User: Which surface of its target, a BrnT family toxin from Caulobacterales, does this nanobody cover?

Target: MKVGFDPGKDASNRAKHGLSLADADLGDWKAAFIALDDRRDYGEFRWYAYLPIDGRVHVAIYTERGDVTWMISLRRANAREVRKYDELRRR

Starting nanobody: QVQLQESGGGLVQAGSSLRLACAATGSIFNLRAMGWYRQAPGKQRGMVAIINRKGRTKYADSVKGRFTISRDNAKNTVYLQMNSLKPEDTATYYCHAQSYDITDTSLDFDGYWGQGTQVTVSS

Folding the sequences together gives this model.
Amino acid sequence: MKVGFDPGKDASNRAKHGLSLADADLGDWKAAFIALDDRRDYGEFRWYAYLPIDGRVHVAIYTERGDVTWMISLRRANAREVRKYDELRRR
Amino acid sequence: QVQLQESGGGLVQAGSSLRLACAATGSIFNLRAMGWYRQAPGKQRGMVAIINRKGRTKYADSVKGRFTISRDNAKNTVYLQMNSLKPEDTATYYCHAQSYDITDTSLDFDGYWGQGTQVTVSS
């Protein structure tokens, strides 16, 4: 998987969440649940994923630029999101 | 609660066209992006085309130039025009719609799915 990001967004994500956007490359994307993030008109399609990284569910927001997964934000999932991930897995 | 009803599937020869329709009924005020996904036997369900409320579209590479998604907001219906059909387009086609979770700003991962309509393309 090719992961890209804006360095300024990466610095902000590290400051805010303690995670580098590059950490998305460590994720188990085969076990991820992905939906379109159309909460706003971003001028592009954005994706919202529950992504396991090192056994812990994370929330990834990204767009696609060619074959590159262009990361926008990455954070640990909260308890409600972990429960939703577990429900999705049990189907 | 939202119900999605697909129509327009069938058996056609390669090179033919079909037009799928998906009508949404129920509590449709919160619906956002809609789209078409397909699943052939033994394969995972994959995106074919999506369209947001503002008309922005995205297509799978395998259908670009052949398929066109469109949306009629007055009828709450999304369409898939499928031209130059190939045997590899054979699948069950599912309509999907996303909505907001009004108690949480997070998107609903499950959304709403139709029951599917079969498209079979013979060579």

Advisor: It covers strands bearing the target's F33 to L36, W47, Y48 and Y50, a charged loop around D38, and a helix carrying R80 and K84. Numbering runs sequentially along each chain, with no antibody scheme. Every structure and outcome here is a computed prediction, untested by experiment.

User: Do R to S at position 53, Y to L at 100 and L to V at 107 help or hurt binding?

Advisor: They help greatly, by prediction, and carry forward. In CDR2, S53 hydrogen bonds to target D38, where arginine had no steady contact. In CDR3, L100 keeps tyrosine's contact with target R39, while V107 adds packing against target A35 and Y48. Smaller side chains may fit more closely, but no single mutation can take the credit.

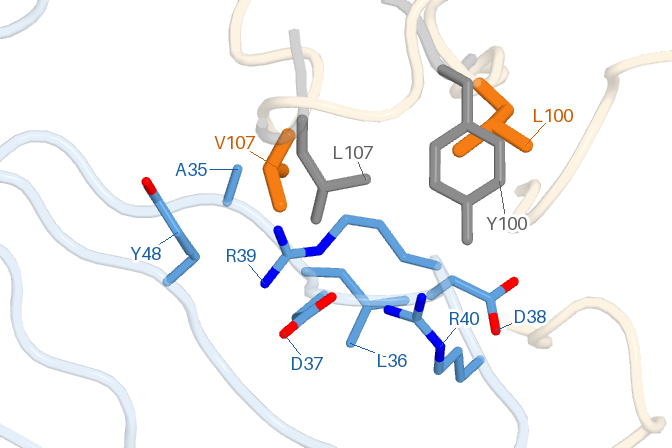
L to V at 107 and Y to L at 100 near target A35, R39 and Y48, with old side chains gray, new ones orange and target residues blue. Only one of the repeated predictions is pictured each time, with dashes for its possible hydrogen bonds; the text follows the consensus of the predictions, so the two can differ.

User: How do R to T at position 32, K to R at 54 and I to F at 102 rate for affinity?

Advisor: Strongly negative, most likely. R54 gains a salt bridge to target D38, T32 still touches that residue, and position 102 makes no steady contact either way. Binder A33, however, loses its backbone hydrogen bond to D38. These shifts don't clearly explain so large a drop.

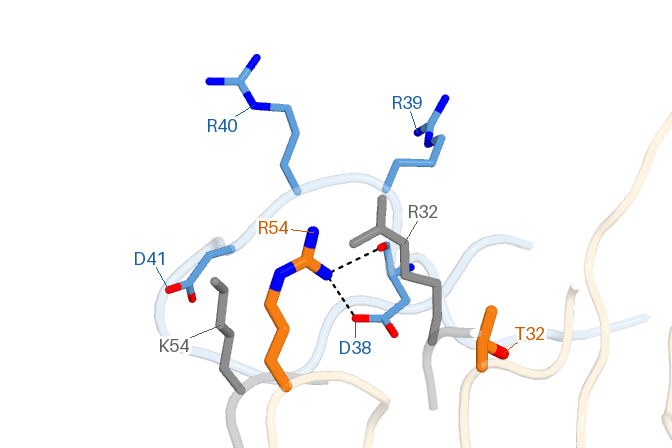
K to R at 54 and R to T at 32 beside target D38 to D41.

User: Are F to I at position 109 and G to N at 111 an improvement?

Advisor: Yes, a predicted improvement, and both stay. The pose shifts, and I109 packs among target F33, A35, Y48, A49 and Y50, adding a backbone hydrogen bond to Y50 that phenylalanine lacked. N111 bonds to the backbone of target I34, where glycine had no steady contact. Together they appear to seat CDR3 against the strands.

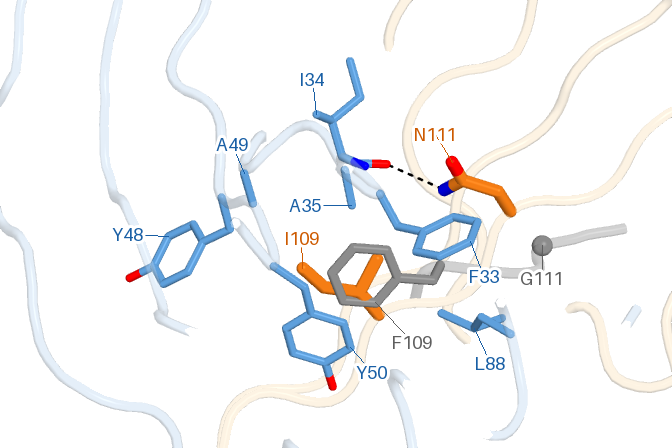
F to I at 109 and G to N at 111 near target F33, I34 and Y50.

User: With S to R at position 53, T to I at 57 and I to V at 109, does the variant match the best design so far?

Advisor: It falls far short in the prediction, with no reliable placement on the target. Arginine replaces a serine bonded to target D38, position 57 only grazed target F45, and valine shortens a well-packed side chain. Without a trustworthy structure, the cause is uncertain.

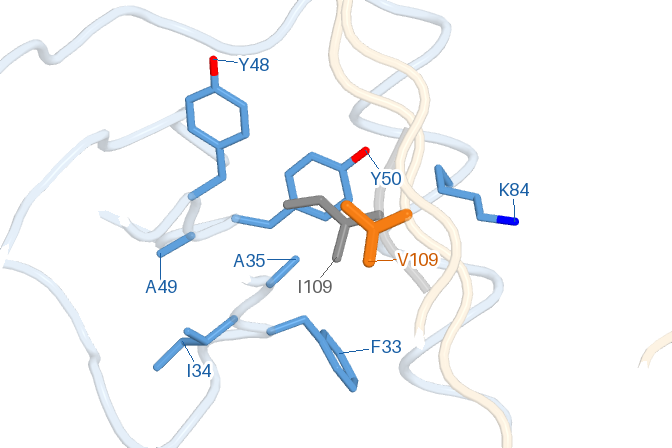
I to V at 109 with target F33, A35, Y48 and Y50.

User: Gain, loss or no change from I to F at position 50, K to G at 54 and L to I at 100?

Advisor: A predicted loss. F50 keeps target W47 but loses F45, and I100 keeps target A35 and Y48 but loses D37. Position 54 hardly contacts the target either way. Poorer packing or glycine's added flexibility could be responsible.

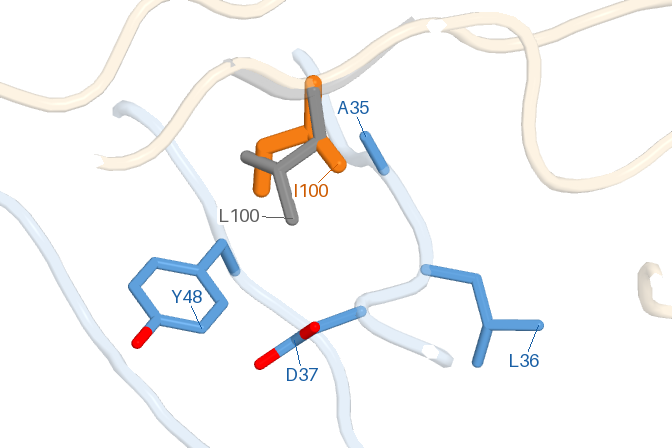
L to I at 100 beside target A35, D37 and Y48.

User: What do V to I at position 107, I to L at 109 and D to G at 110 do to binding?

Advisor: They hurt, as modelled. I107 and L109 keep their backbone bonds and broad packing, but glycine gives up aspartate's salt bridges to target K84 and R91. That lost charge pairing is the likeliest cause.

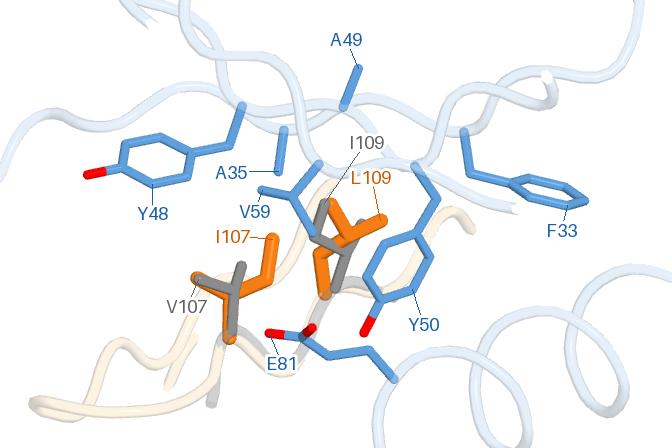
I to L at 109 and V to I at 107 near target Y48, Y50 and V59.

User: Is N to R at position 111 positive, negative or null?

Advisor: Negative for predicted affinity. Arginine still lies against target F33 but loses the hydrogen bond to the I34 backbone. Despite new contacts elsewhere, asparagine's short amide seems better suited to this strand.

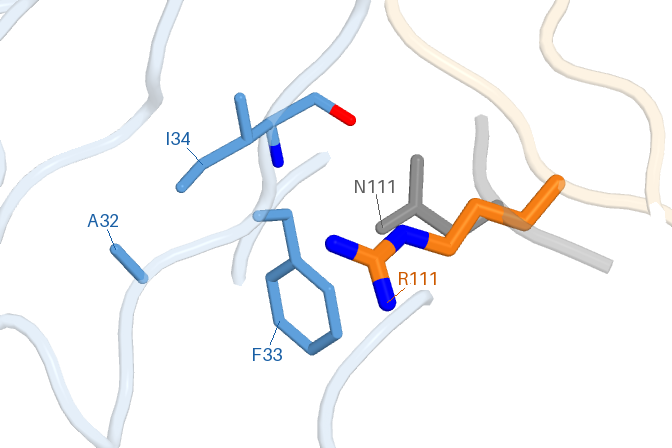
N to R at 111 beside target F33 and I34.

User: Does R to T at position 32, alone, improve binding?

Advisor: Yes, it is predicted to, and it is kept. This CDR1 residue trades a salt bridge with target D38 for a hydrogen bond to the L36 backbone and packing on both residues. A short-range backbone bond may be worth more than an exposed charge pair. This mutation was also in an earlier losing trio, so context matters.

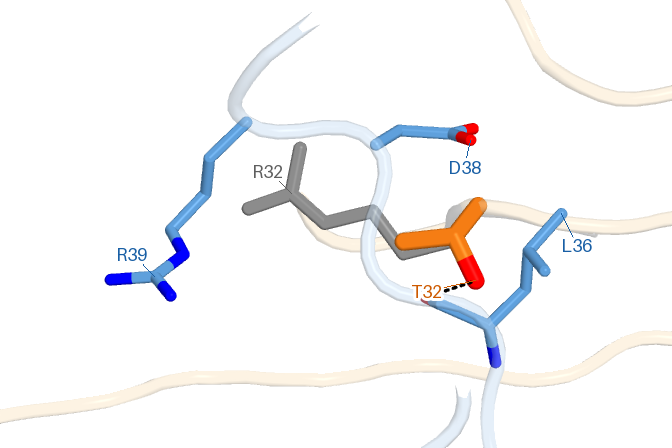
R to T at 32 beside target L36 and D38.

User: How do I to L at position 50 and N to S at 52 compare with the best design so far?

Advisor: The variant exceeds it in predicted binding and replaces it. L50 keeps target W47 but loses F45, and S52 gives up most of asparagine's contacts. Meanwhile, binder K54 gains a backbone hydrogen bond to target D38. Perhaps the smaller serine lets CDR2 settle differently.

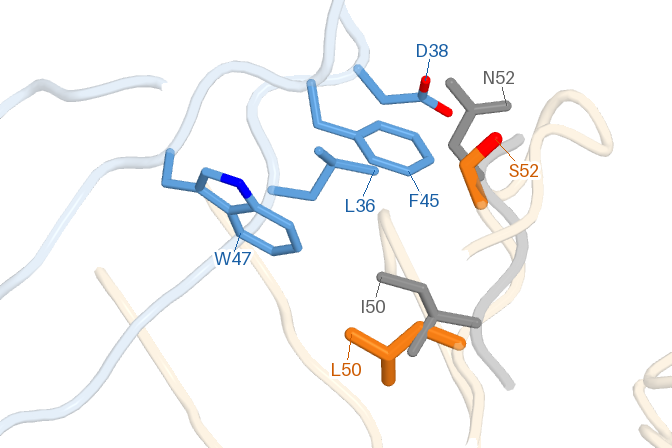
N to S at 52 and I to L at 50 near target D38, F45 and W47.

User: Any gain or loss from T to S at position 32 and T to I at 105?

Advisor: No real change is predicted, so neither is kept. S32 packs less but retains the bond to target L36, suggesting the hydroxyl is what counts. Position 105 bonds to target N78 through its backbone, which isoleucine does too.

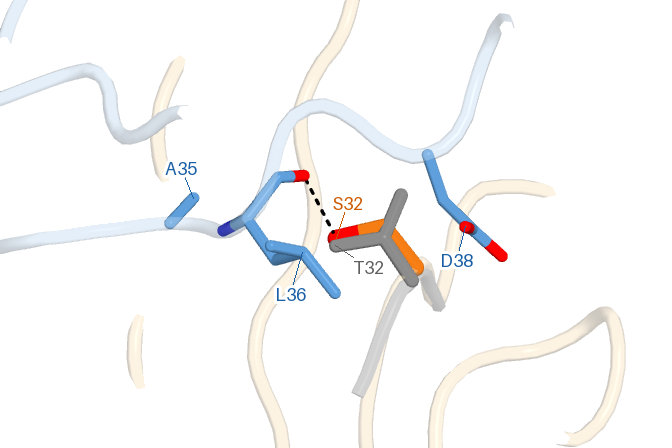
T to S at 32 beside target L36 and D38.

User: Do K to R at position 54 and T to D at 103 help or hurt?

Advisor: Neither, by prediction. R54 adds a salt bridge to target D38 and a bond to the R39 backbone, and the previously idle position 103 pairs with target R80. Exposed charges may gain little over their interactions with water.

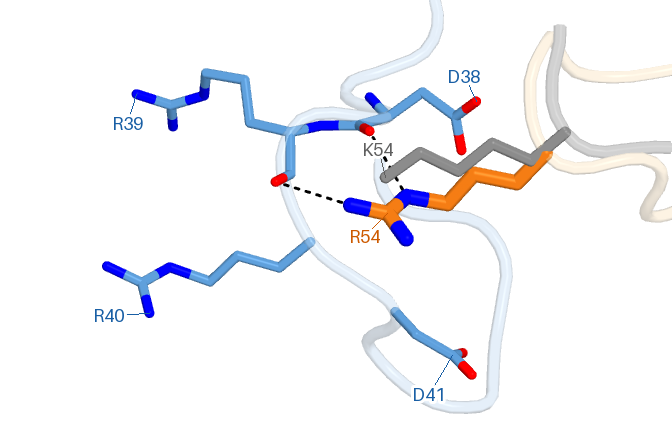
K to R at 54 beside target D38, R39 and R40.

User: How does I to F at position 102 rate?

Advisor: Null for affinity, most likely. Both side chains pack against target R39 and Y48, so the ring fits without an evident advantage.

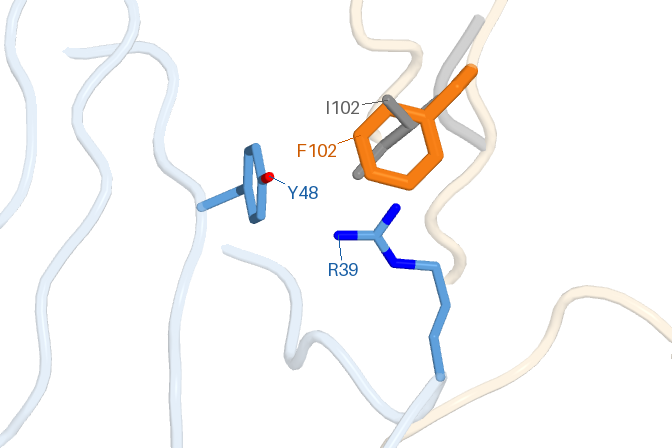
I to F at 102 beside target R39 and Y48.

User: Do L to F at position 100, T to Y at 105 and I to G at 109 improve things?

Advisor: No, a large predicted regression. The pose moves, G109 loses isoleucine's strand packing and its bond to target Y50, and F100 keeps only target A35. Y105 still bonds to target N78. Emptying the hydrophobic site at 109 plausibly does much of the damage.

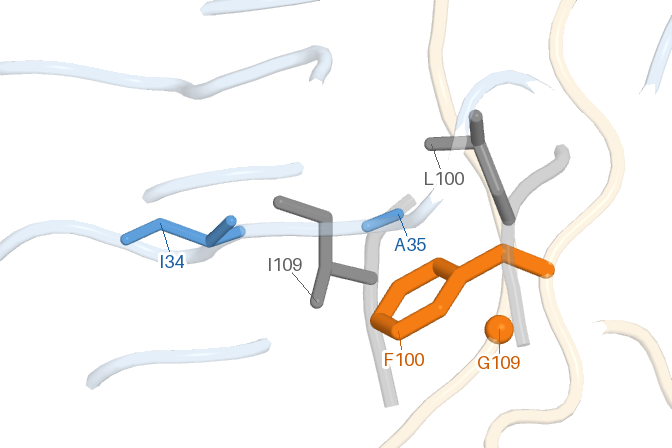
I to G at 109 and L to F at 100 near target I34 and A35, with the old binder laid onto the new pose.

User: Does K to R at position 54, alone, retain the binding of the best design so far?

Advisor: It retains it, as computed. Arginine keeps lysine's bonds to target D38 and reaches R39 and R40, without apparent benefit. Lysine stays.

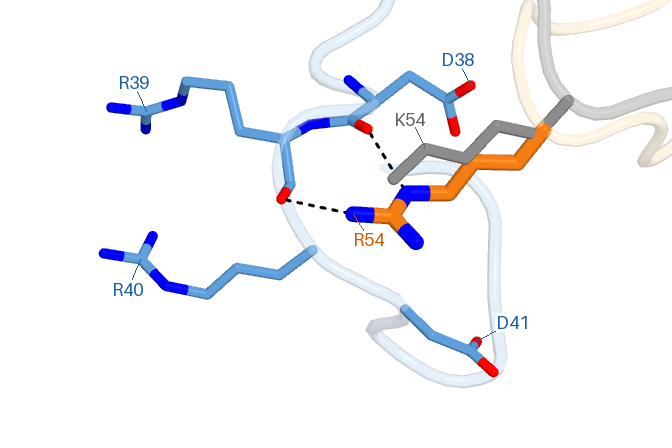
K to R at 54 near target D38 to D41.

User: And T to D at position 103 alone: gain or loss?

Advisor: No predicted change. Aspartate again bridges to target R80 where threonine had no steady contact, but this peripheral pair seems dispensable.

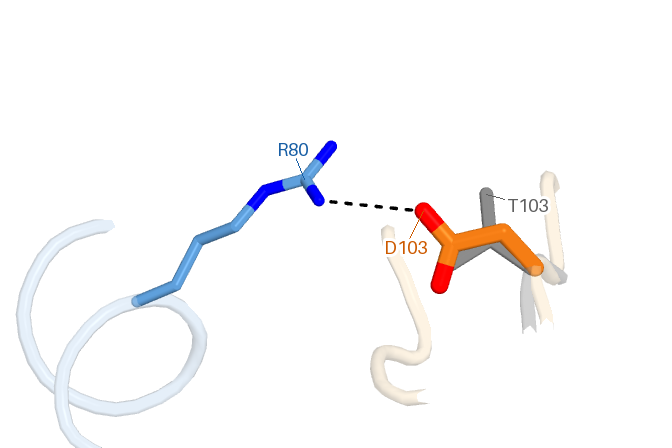
T to D at 103 beside target R80.

User: How do T to E at position 32 and L to V at 100 affect binding?

Advisor: They hurt badly in the prediction. E32 loses the bond to target L36 and brings negative charge close to D37 and D38. The shorter V100 loses target D37 and Y48. Repulsion and thinner packing may both contribute.

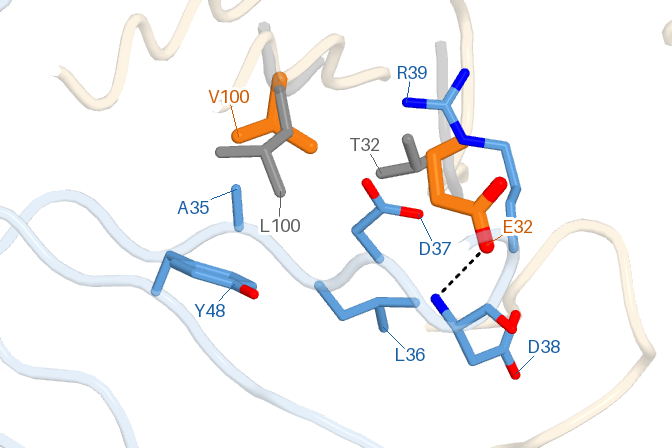
T to E at 32 and L to V at 100 near target D37, D38 and Y48.

User: How would you rate L to W at position 50, L to Y at 100 and V to F at 107?

Advisor: Strongly negative for predicted affinity, with no dependable pose. The original residues pack against target W47 or Y48, and three bulky aromatics may simply not fit there.

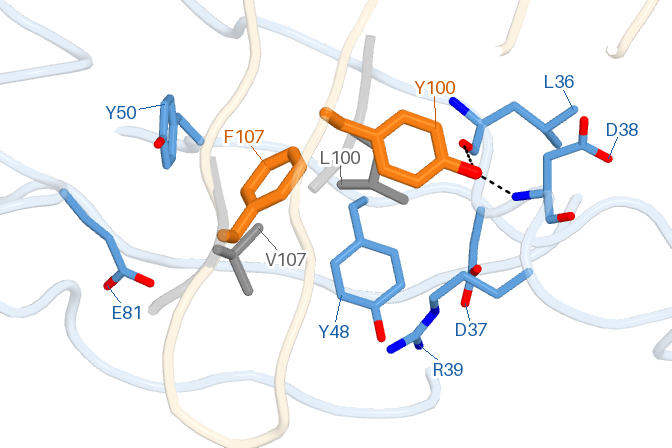
V to F at 107 and L to Y at 100 with target D37, Y48 and Y50.

User: Are S to R at position 53 and T to I at 57 an improvement?

Advisor: No; predicted binding is neither better nor worse. R53 loses serine's side-chain bond to target D38 but keeps the backbone one, and position 57 still just brushes target F45. This casts suspicion on valine at 109 in the earlier trio, although the background has since changed.

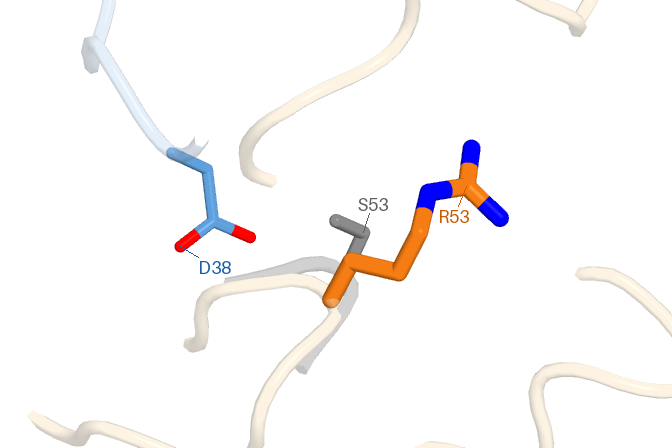
S to R at 53 beside target D38.

User: Do S to G at position 99 and D to M at 110 match the best design so far?

Advisor: They fall far short, as modelled. Position 99 only skims target A35 either way, but methionine forfeits the salt bridges to target K84 and R91, and binder V107 loses its backbone bond to target E81. Missing charge and a looser CDR3 could both matter.

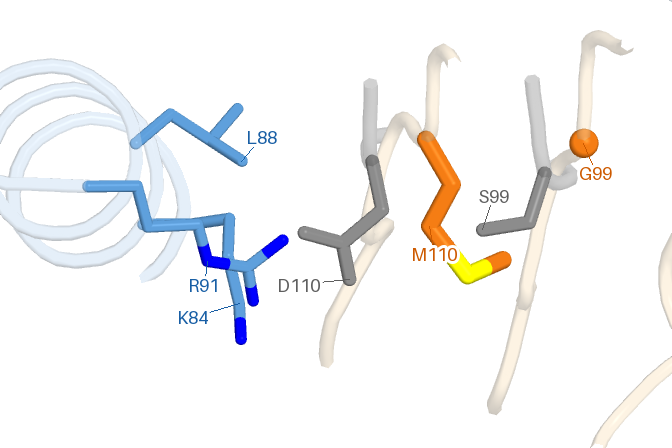
D to M at 110 and S to G at 99 near target K84, L88 and R91.

User: Which design is best overall?

Advisor: The one completed by the mutations at 50 and 52. It carries T32, L50, S52, S53, L100, V107, I109 and N111, has a confidently modelled interface, and is predicted to bind far better than the start.

Final nanobody: QVQLQESGGGLVQAGSSLRLACAATGSIFNLTAMGWYRQAPGKQRGMVALISSKGRTKYADSVKGRFTISRDNAKNTVYLQMNSLKPEDTATYYCHAQSLDITDTSVDIDNYWGQGTQVTVSS

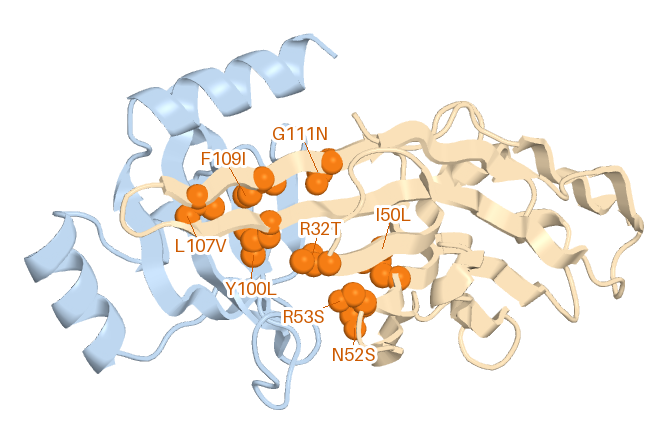
The final complex, target pale blue and binder pale orange, with side chains that differ from the start as orange spheres.

User: What does this target want from a binder?

Advisor: The predictions favor medium-sized aliphatic side chains in CDR3, with L100, V107 and I109 covering the patch around target A35 and Y48, and the backbones of 107 and 109 bonding to target Y50. Short polar residues suit the exposed strand backbone: a hydroxyl at 32 for target L36 and asparagine at 111 for target I34. Aspartate at 110 pairs with target K84 and R91, and both variants removing it fare worse, though each has other mutations. In CDR2, L50 rests on target W47, while the backbones of 53 and 54 hold target D38.

Extra charged contacts from 54 or 103 bring no predicted gain. The predictions argue against arginine at 111 and, less certainly because these changes come in groups, against an acid at 32, shrinking 109, and crowding 50, 100 and 107 with aromatics.